# A nanobody against the nitrogen regulatory IIA component of the PTS system

## The starting design and how it sits

The starting design is a 112-residue nanobody (VHH), modelled against the nitrogen regulatory IIA component of the PTS system from Bacillaceae. All structures and binding outcomes here are computed, and none is measured.

Target sequence: MQDDSFYQIYSNAALSTKNEVYVFLSNVARLEDPLQKEAVVKQLIQREGQGSMLIAEHVVLPHIESNKVGKSQIILIRLLHSIESWDAETKDIRLIIGVLLKENEDVQIKQKIASFMRALADEEYVDRLLTIEEEADFYKQIKR

Starting binder sequence: EVQLVESGGGLVQAGGSLRLSCVASGIDNGLLLMAWYRQPPGNERDWVATILGDRTLYADSVKGRFTVSRDNAKNTLYLQMNSLEPEDTATYYCWDVWRNIWGQGTLVTVSS

Predicted structure:
């Protein structure tokens, strides 16, 4: 395996619906088979069908664990314009944090993801992610 | 294996209070991303509240009346329900959102 970034970071993304977000995630994800992007979209939809992906105001965390994921990664998307209606109860979404986990992942990788998740509990950190204007500064907040 | 067990449900008069508990077993890192859902009789599960760390989110129908908290030393999530209304009657479930694990539920009945 080549050295792939654990984080993929997209600022000012022009995505207008939940479906567009899930298609985008499948397109940029490191999959075992690049031809299985539709299957990954279906997995994301199925996972969300079990319950809300909202983790903070304006922030959703679509996540799956799948044998179609070739490398575990966190994909952050800050939207250029909010998605006004993600679903019936989830409005005004501005930041998507996609977490794609490889099946049987190494415990150290799982711990790295858990540490990132704990950072999201910090309200000031999430507010910075939502409000930083410069792309380079946004990137630094993730990589820190 | 992680298991979630809810308790604290029961019969209560309108205007009353209950505190629900959700105890997790098989976890050694505490509870980070958790939610409460409820299923009224004959209906689908409805979202009640979510907690990530100490950050909480509530459905509009319960804001100001319900409070989520947790005790990481006991691996326990709580739902404090005040000013209960008959429309709050439901089976209440806790959900470990990250691990995608549900409890078996605890029944709350609010009489008028």
């Amino acid at each position: 395996m080549q050295d792939d970034s654990f984080y993929q970071i997209y600022s000012n993304a022009a995505l207008s619906t939940k479906n567009e977000v899930y298609v985008f995630l499948s397109n940029v994800a490191r999959l075992e088979d690049p031809l299985q992007k539709e299957a990954v979209v279906k997995q994301l939809i199925q996972r969300e069908g079990q319950g809300s992906m909202l983790i903070a105001e304006h922030v959703v965390l679509p996540h799956i664990e799948s044998n179609k994921v070739g490398k575990s990664q966190i994909i952050l998307i800050r939207l250029l314009h909010s998605i006004e209606s993600w679903d019936a109860e989830t409005k005004d979404i501005r930041l998507i944090i996609g977490v794609l986990l490889k099946e049987n992942e190494d415990v150290q990788i799982k711990q790295k993801i858990a540490s990132f998740m704990r950072a999201l509990a910090d309200e000031e950190y999430v507010d910075r992610l939502l409000t930083i204007e410069e792309e380079a500064d946004f990137y630094k907040q993730i990589k820190r | 294996e992680v298991q979630l067990v809810e308790s604290g449900g029961g019969l209560v008069q309108a205007g009353g209070s209950l505190r629900l508990s959700c105890v997790a077993s098989g976890i050694d890192n505490g509870l980070l991303l958790m939610a409460w859902y409820r299923q009224p009789p004959g209906n689908e599960r409805d979202w009640v509240a979510t907690i990530l760390g100490d950050r909480t989110l509530y459905a509009d129908s319960v804001k100001g009346r319900f409070t989520v908290s947790r005790d990481n030393a006991k691996n326990t999530l709580y739902l404090q329900m005040n000013s209960l209304e008959p429309e709050d009657t439901a089976t209440y479930y806790c959900w470990d959102v990250w691990r995608n694990i549900w409890g078996q539920g605890t029944l709350v009945t609010v009489s008028s």

Numbering is sequential along each chain and follows no antibody scheme.

In CDR1, Leu32 rests on target Met117 and Arg118, and Leu33 on target Ile55. In CDR2, Leu52 spans target Ile55, Leu120 and Ala121, Arg55 reaches target Ala56 and Glu123, and Leu57 lies along the target's Leu54 to Ala56 loop. Framework Tyr37 hydrogen-bonds to the backbone of target Ser52.

In CDR3, Trp98 sits against target Leu61, His63, Val99 and Ile113. Binder Trp95, Val97 and Asn100 gather around target Arg47 and Gln50. Each candidate is made from the best design so far, called the parent sequence, and compared with it.

## The hydrophobic surface around target Ile55

Candidate 1 combines Leu32Phe, Leu33Tyr and Trp98Phe, and its predicted binding is judged far worse than that of the parent sequence. Rigid rings replace the leucines on target Ile55, Met117 and Arg118, while the ring against target Val99 and Ile113 shrinks. No reliable pose emerges, so the contacts cannot show which change is responsible.

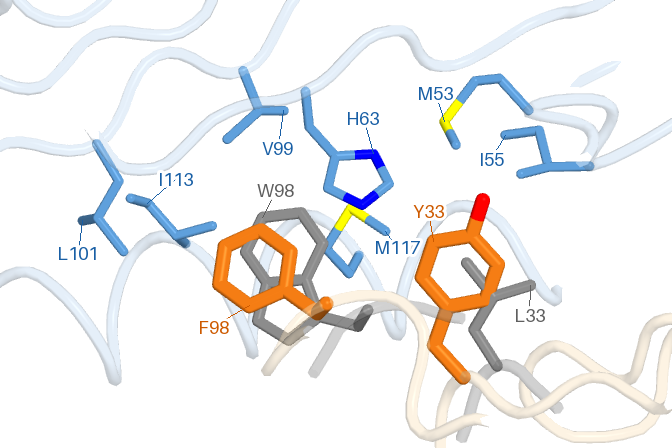
Trp98Phe and Leu33Tyr near target Ile55, His63, Ile113 and Met117, with old side chains in gray, new ones in orange and target residues in blue. These views use one predicted model apiece and draw its polar contacts as dashes; the description keeps to bonds found in a majority of the models.

Candidate 2, Leu52Val with Arg55Lys, gives a large loss in predicted affinity. Both changes look conservative, yet the binder's placement becomes uncertain. Valine may fall short of target Leu120 and Ala121, and lysine may not reproduce arginine's hydrogen bond to the backbone of target Glu123.

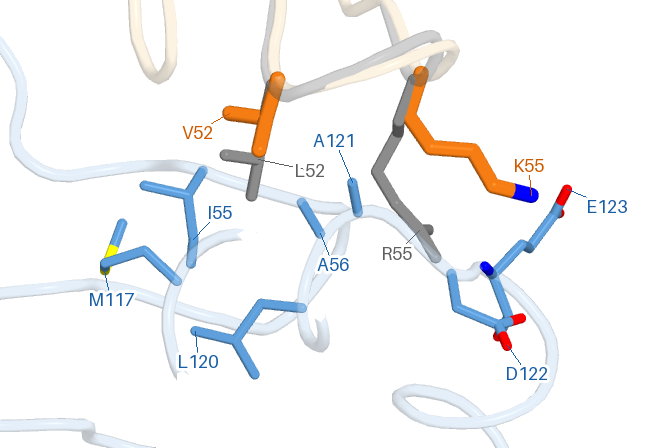
Arg55Lys and Leu52Val, overlaid on the parent pose near target Ile55, Leu120, Ala121 and Glu123.

Candidate 3, Leu33Gly with Leu57Pro, is expected to weaken the complex greatly. Both leucines touch target Ile55 in the parent sequence. Glycine removes a side chain, and proline restricts the backbone and removes an amide hydrogen. Lost packing or a distorted CDR2 is plausible, though there is no dependable pose to check.

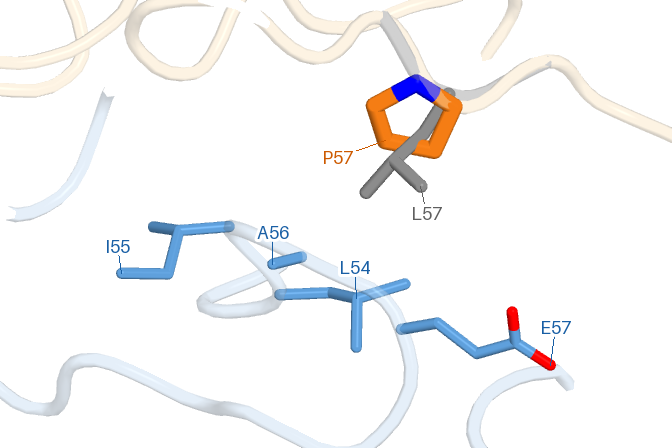
Leu57Pro, overlaid on the parent pose beside target Leu54, Ile55, Ala56 and Glu57.

Should Leu33Trp and Asn100Asp be made, as in candidate 4, recognition of the target is predicted to improve. Where leucine meets only target Ile55, the indole also covers target Met53, Leu61, His63 and Met117, a largely nonpolar patch suited to a broad ring. Binder Asp100 stays against target Arg47 and Gln50 but gives up the hydrogen bond to the latter.

Elsewhere, binder Arg55 moves its hydrogen bonding from the backbone of target Glu123 to those of Leu120 and Asp122, and binder Trp98 leaves target Leu61. The wider packing probably explains the gain, although neither change is tested alone. Both are carried forward.

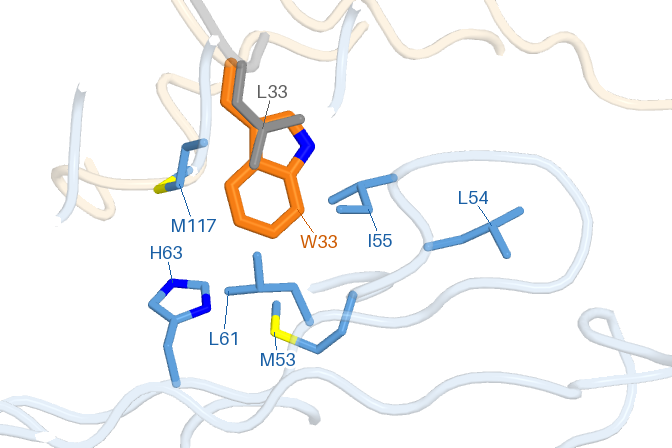
Leu33Trp among target Met53, Ile55, Leu61, His63 and Met117.

## CDR2 and the target backbone near Leu120

Candidate 5, Arg55Leu with Asp100Thr, versus the parent sequence: a large predicted advantage to the parent. Leucine's side chain cannot replace arginine's hydrogen bonds to target Leu120 and Asp122, and threonine removes a negative charge beside target Arg47. Either could matter, but the model cannot place this candidate with confidence.

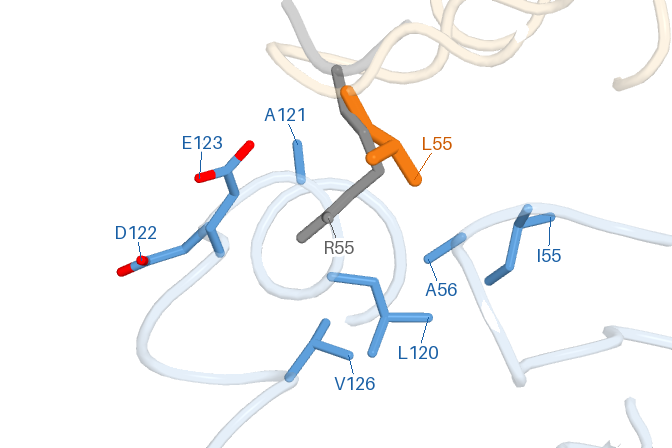
Arg55Leu, overlaid on the parent pose near target Ala56, Leu120, Asp122 and Glu123.

Computed for candidate 6, with Trp33Ala, Arg55Ile and Val97Thr: much weaker binding. Alanine only grazes target His63, giving up the indole's broad coverage. Isoleucine lies against target Ile55, Leu120 and Ala121 without arginine's hydrogen bonds, while threonine adds a hydrogen bond to target His63. The pose shifts, and binder Asp28 gains a salt bridge to target Lys110. These additions apparently cannot offset the losses.

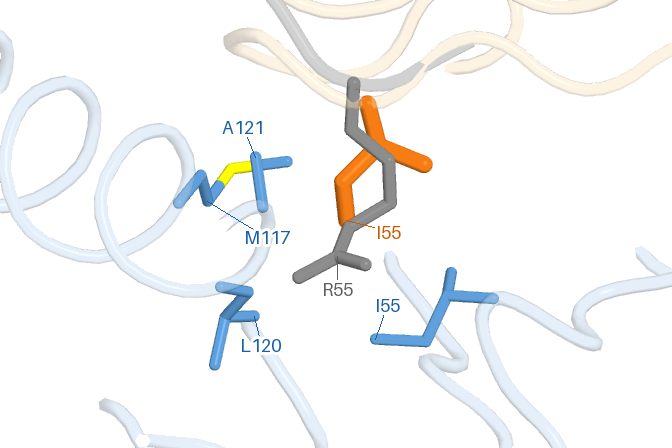
Arg55Ile near target Ile55, Met117, Leu120 and Ala121, with the parent binder overlaid on the new pose.

Candidate 7 carries Leu52His, Asp54Thr and Asp100Asn, and its predicted binding is judged better. Histidine keeps leucine's contacts with target Ile55, Leu120 and Ala121 and adds a hydrogen bond to the backbone of target Met117, a plausible source of the gain. Binder position 54 goes from brushing target Ala121 to having no consistent contact. The restored asparagine again bonds to target Gln50, while binder Arg55 loses its bond to target Asp122. The three changes enter the parent sequence together, their separate effects unknown.

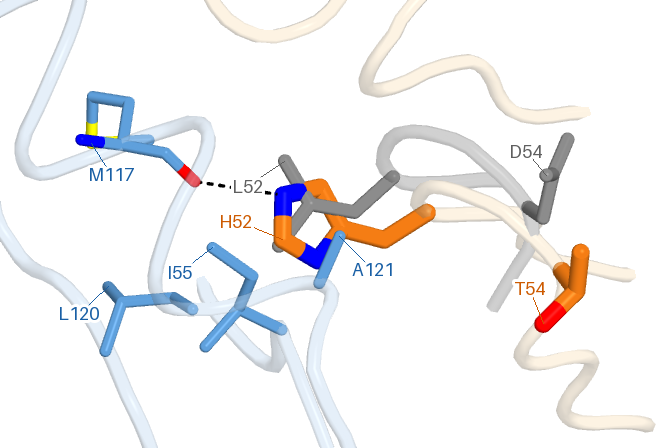
Leu52His and Asp54Thr near target Ile55, Met117, Leu120 and Ala121.

Candidate 8, His52Arg with Trp95Asn, brings a large drop in predicted affinity. A long, charged side chain replaces the ring on the nonpolar surface of target Ile55, Leu120 and Ala121, and a small amide replaces the indole over target Gln50 and Gly51. Both could spoil packing, but the pose is too uncertain to tell.

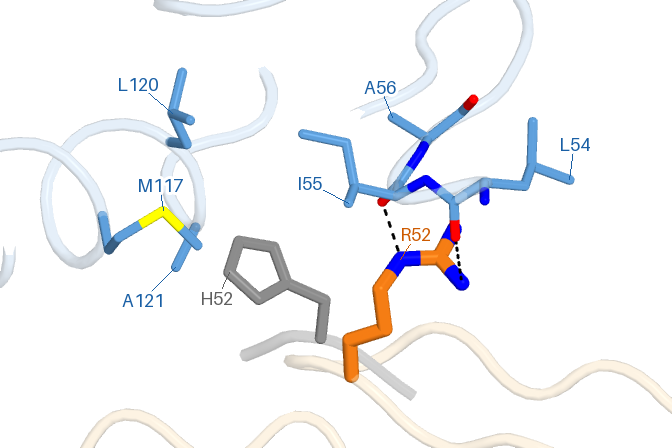
His52Arg near target Ile55, Met117, Leu120 and Ala121.

## The contacts around target Met117

Candidate 9, Trp33Ser with Val97Thr, is expected to make the complex much weaker. Serine hardly reaches target Ile55 and leaves the rest of the indole's patch. Binder Thr97 retains the backbone hydrogen bond to target Arg47 and adds one to target His63. The missing indole is the likelier cause, as in candidate 6, though both candidates also contain Val97Thr.

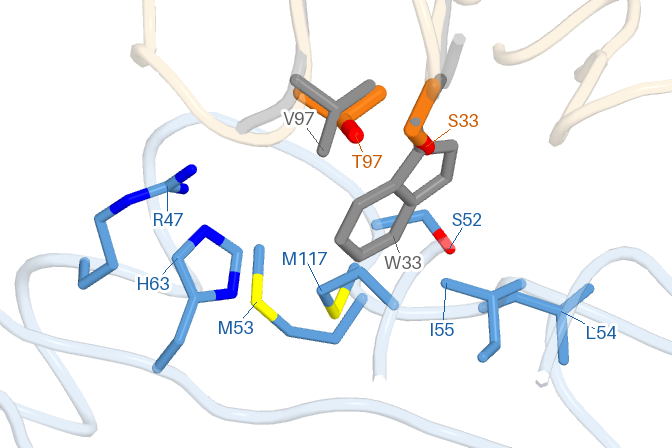
Trp33Ser and Val97Thr near target Arg47, Met53, Ile55, His63 and Met117.

With Gly30Ile and His52Tyr made in candidate 10, recognition of the target is predicted to improve greatly. Tyrosine preserves histidine's packing and its hydrogen bond to the backbone of target Met117, and the larger ring now also lies against that methionine. Binder Arg55 gains a hydrogen bond to the backbone of target Ile55. Binder position 30 has no lasting target contact before or after, so the contacts point to tyrosine, though isoleucine could help by shaping CDR1. Both changes are carried forward.

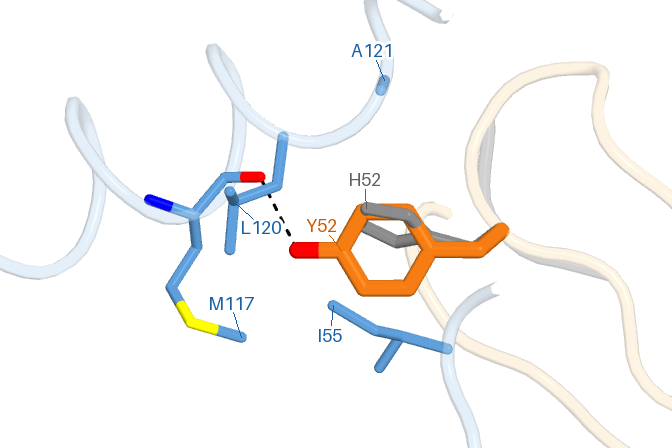
His52Tyr beside target Ile55, Met117, Leu120 and Ala121.

Candidate 11, Tyr52Leu with Arg55Leu, versus the parent sequence: predicted binding strongly favors the parent. The leucine side chains cannot supply the hydrogen bonds to the target backbone at Ile55, Met117 and Leu120, and no convincing pose is found. Nonpolar bulk alone seems insufficient at this pair of positions.

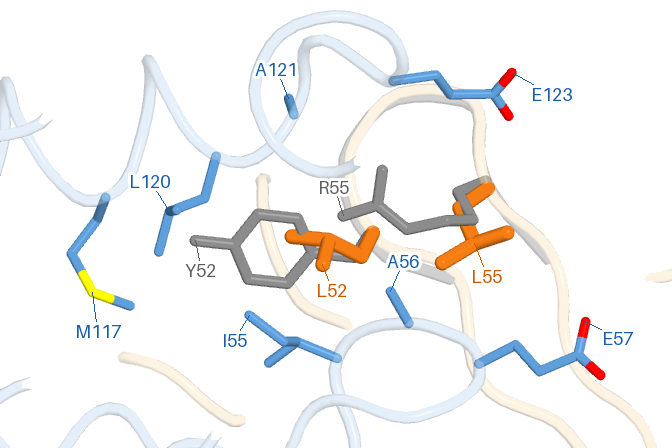
Arg55Leu and Tyr52Leu, overlaid on the parent pose near target Ile55, Met117 and Leu120.

Computed for candidate 12, Leu32Gln with Trp98Asn: far weaker binding. Glutamine leaves target Met117 and only skims target Arg118 and Ala121. Asparagine keeps a faint contact with target Met117, where tryptophan also covers target His63, Val99 and Ile113. Polar amides appear poorly matched to this mostly hydrophobic surface.

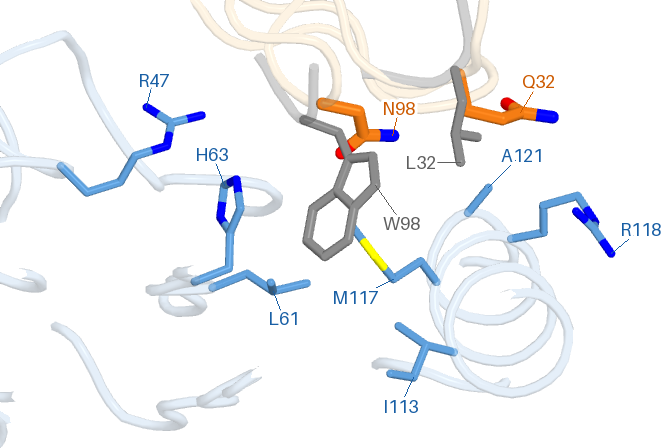
Trp98Asn and Leu32Gln near target His63, Ile113, Met117 and Arg118.

## The edges at target Ala56 and Arg47

Candidate 13 combines Arg55Pro, Leu57Val and Asn100Phe, and its predicted binding is judged far worse. The binder adopts a different pose. Phenylalanine lands on target Ile55, Met117, Leu120 and Ala121, the patch that binder Tyr52 otherwise occupies. Proline and valine end up by target Val107 and Gln111, so the ring's new contacts come at the expense of the original CDR2 interface.

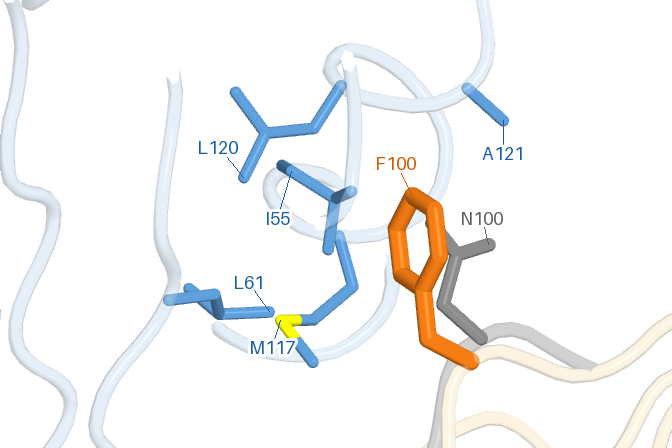
Asn100Phe near target Ile55, Met117, Leu120 and Ala121, with the parent binder overlaid on the new pose.

Candidate 14, Arg55Met with Trp95Tyr, shows a large loss in predicted affinity. Methionine touches target Ala56, Ala121 and Glu123 but lacks arginine's hydrogen bonds to the target backbone, suggesting that length alone is not enough. Tyrosine trades the indole's packing over target Gln50 and Gly51 for a hydrogen bond to target Arg47, which may also be costly.

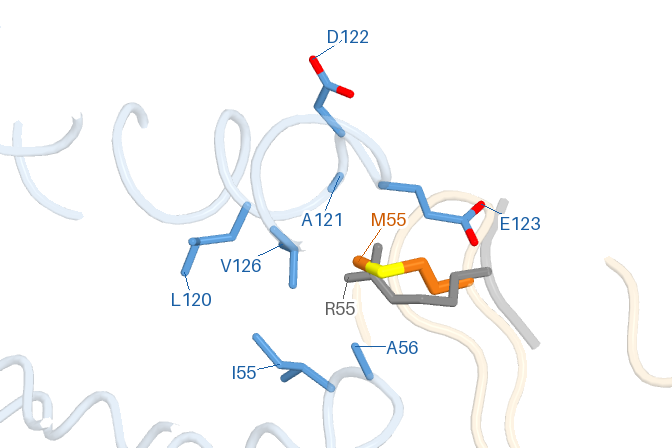
Arg55Met near target Ala56, Leu120, Ala121 and Glu123.

Candidate 15, Arg55Lys with Leu57Phe, is expected to weaken the complex. Phenylalanine keeps leucine's contacts with target Leu54 and Ala56 and adds target Ile55. Lysine rests against target Glu123 without bonding to the backbone of target Ile55 or Leu120. Since the charge is retained, arginine's value may lie in its guanidinium group, which can donate hydrogen bonds in several directions.

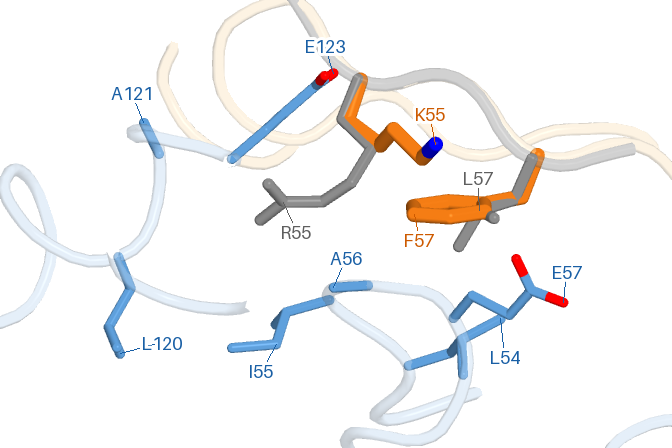
Arg55Lys and Leu57Phe near target Leu54, Ile55, Ala56 and Glu123.

## The patch between target Ile55 and Ala121

Should Leu32Phe and Tyr52Gly be made, as in candidate 16, recognition is predicted to deteriorate sharply. Glycine loses tyrosine's packing and hydrogen bond, and phenylalanine leaves target Met117 for a glancing contact with target Arg118. Binder Trp33 picks up target Ala121 but loses target Met53, Leu61 and His63, suggesting that its neighbors help hold it in place.

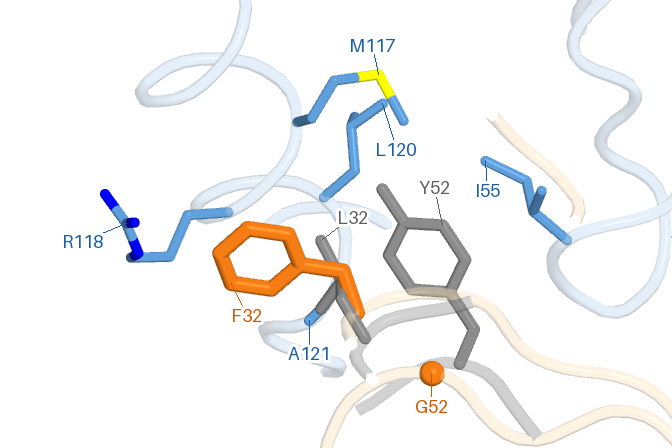
Tyr52Gly and Leu32Phe near target Ile55, Met117, Arg118 and Ala121.

Candidate 17, Tyr52Met with Asn100Phe, versus the parent sequence: the parent leads by a wide margin in predicted binding. Methionine offers neither a ring nor a hydroxyl to target Met117, and phenylalanine replaces a small polar group beside target Arg47. With the pose unresolved, the cause remains open.

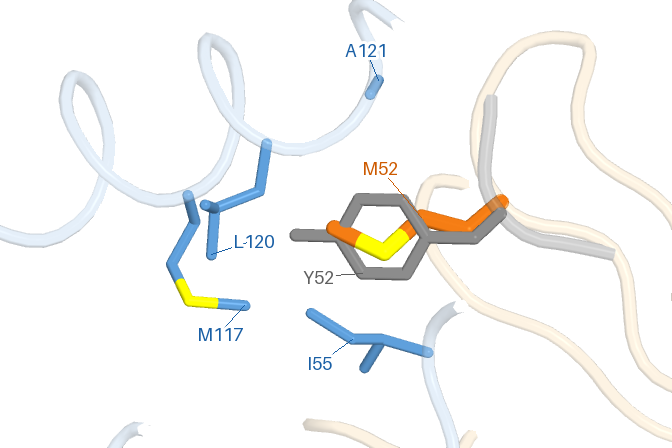
Tyr52Met near target Ile55, Met117, Leu120 and Ala121.

## The interface as a whole

The best design is candidate 10, predicted to bind far better than the start. It carries Gly30Ile, Leu33Trp, Leu52Tyr and Asp54Thr, with position 100 back at asparagine, and its interface is modelled with confidence.

Final binder sequence: EVQLVESGGGLVQAGGSLRLSCVASGIDNILLWMAWYRQPPGNERDWVATIYGTRTLYADSVKGRFTVSRDNAKNTLYLQMNSLEPEDTATYYCWDVWRNIWGQGTLVTVSS

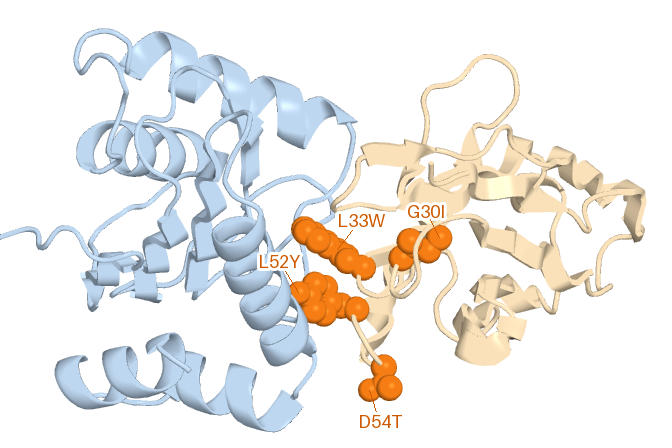
The final complex, with the target in pale blue, the binder in pale orange and side chains that differ from the start as orange spheres.

The predictions favor a binder that covers the hydrophobic surface around target Ile55 and Met117 while hydrogen-bonding to the nearby backbone. Binder Trp33 and Tyr52 do both, bonding in the final model to target Leu54 and Met117, respectively. Binder Arg55 links the backbones of target Ile55 and Leu120, and every candidate that replaces it fares worse, even with lysine.

Around this core, the favored binder keeps leucines at 32 and 57 and tryptophans at 95 and 98 for packing, with a small polar residue at 100. Its Tyr37 and the backbone of its Val97 add hydrogen bonds to target Ser52 and Arg47. Binder positions 30 and 54 have no clear contact role.

The predictions disfavor small residues at binder positions 33, 52, 95 and 98, proline in CDR2, and trading hydrogen bonds to the target backbone for nonpolar bulk. Because every candidate combines changes, these preferences for single positions remain inferences.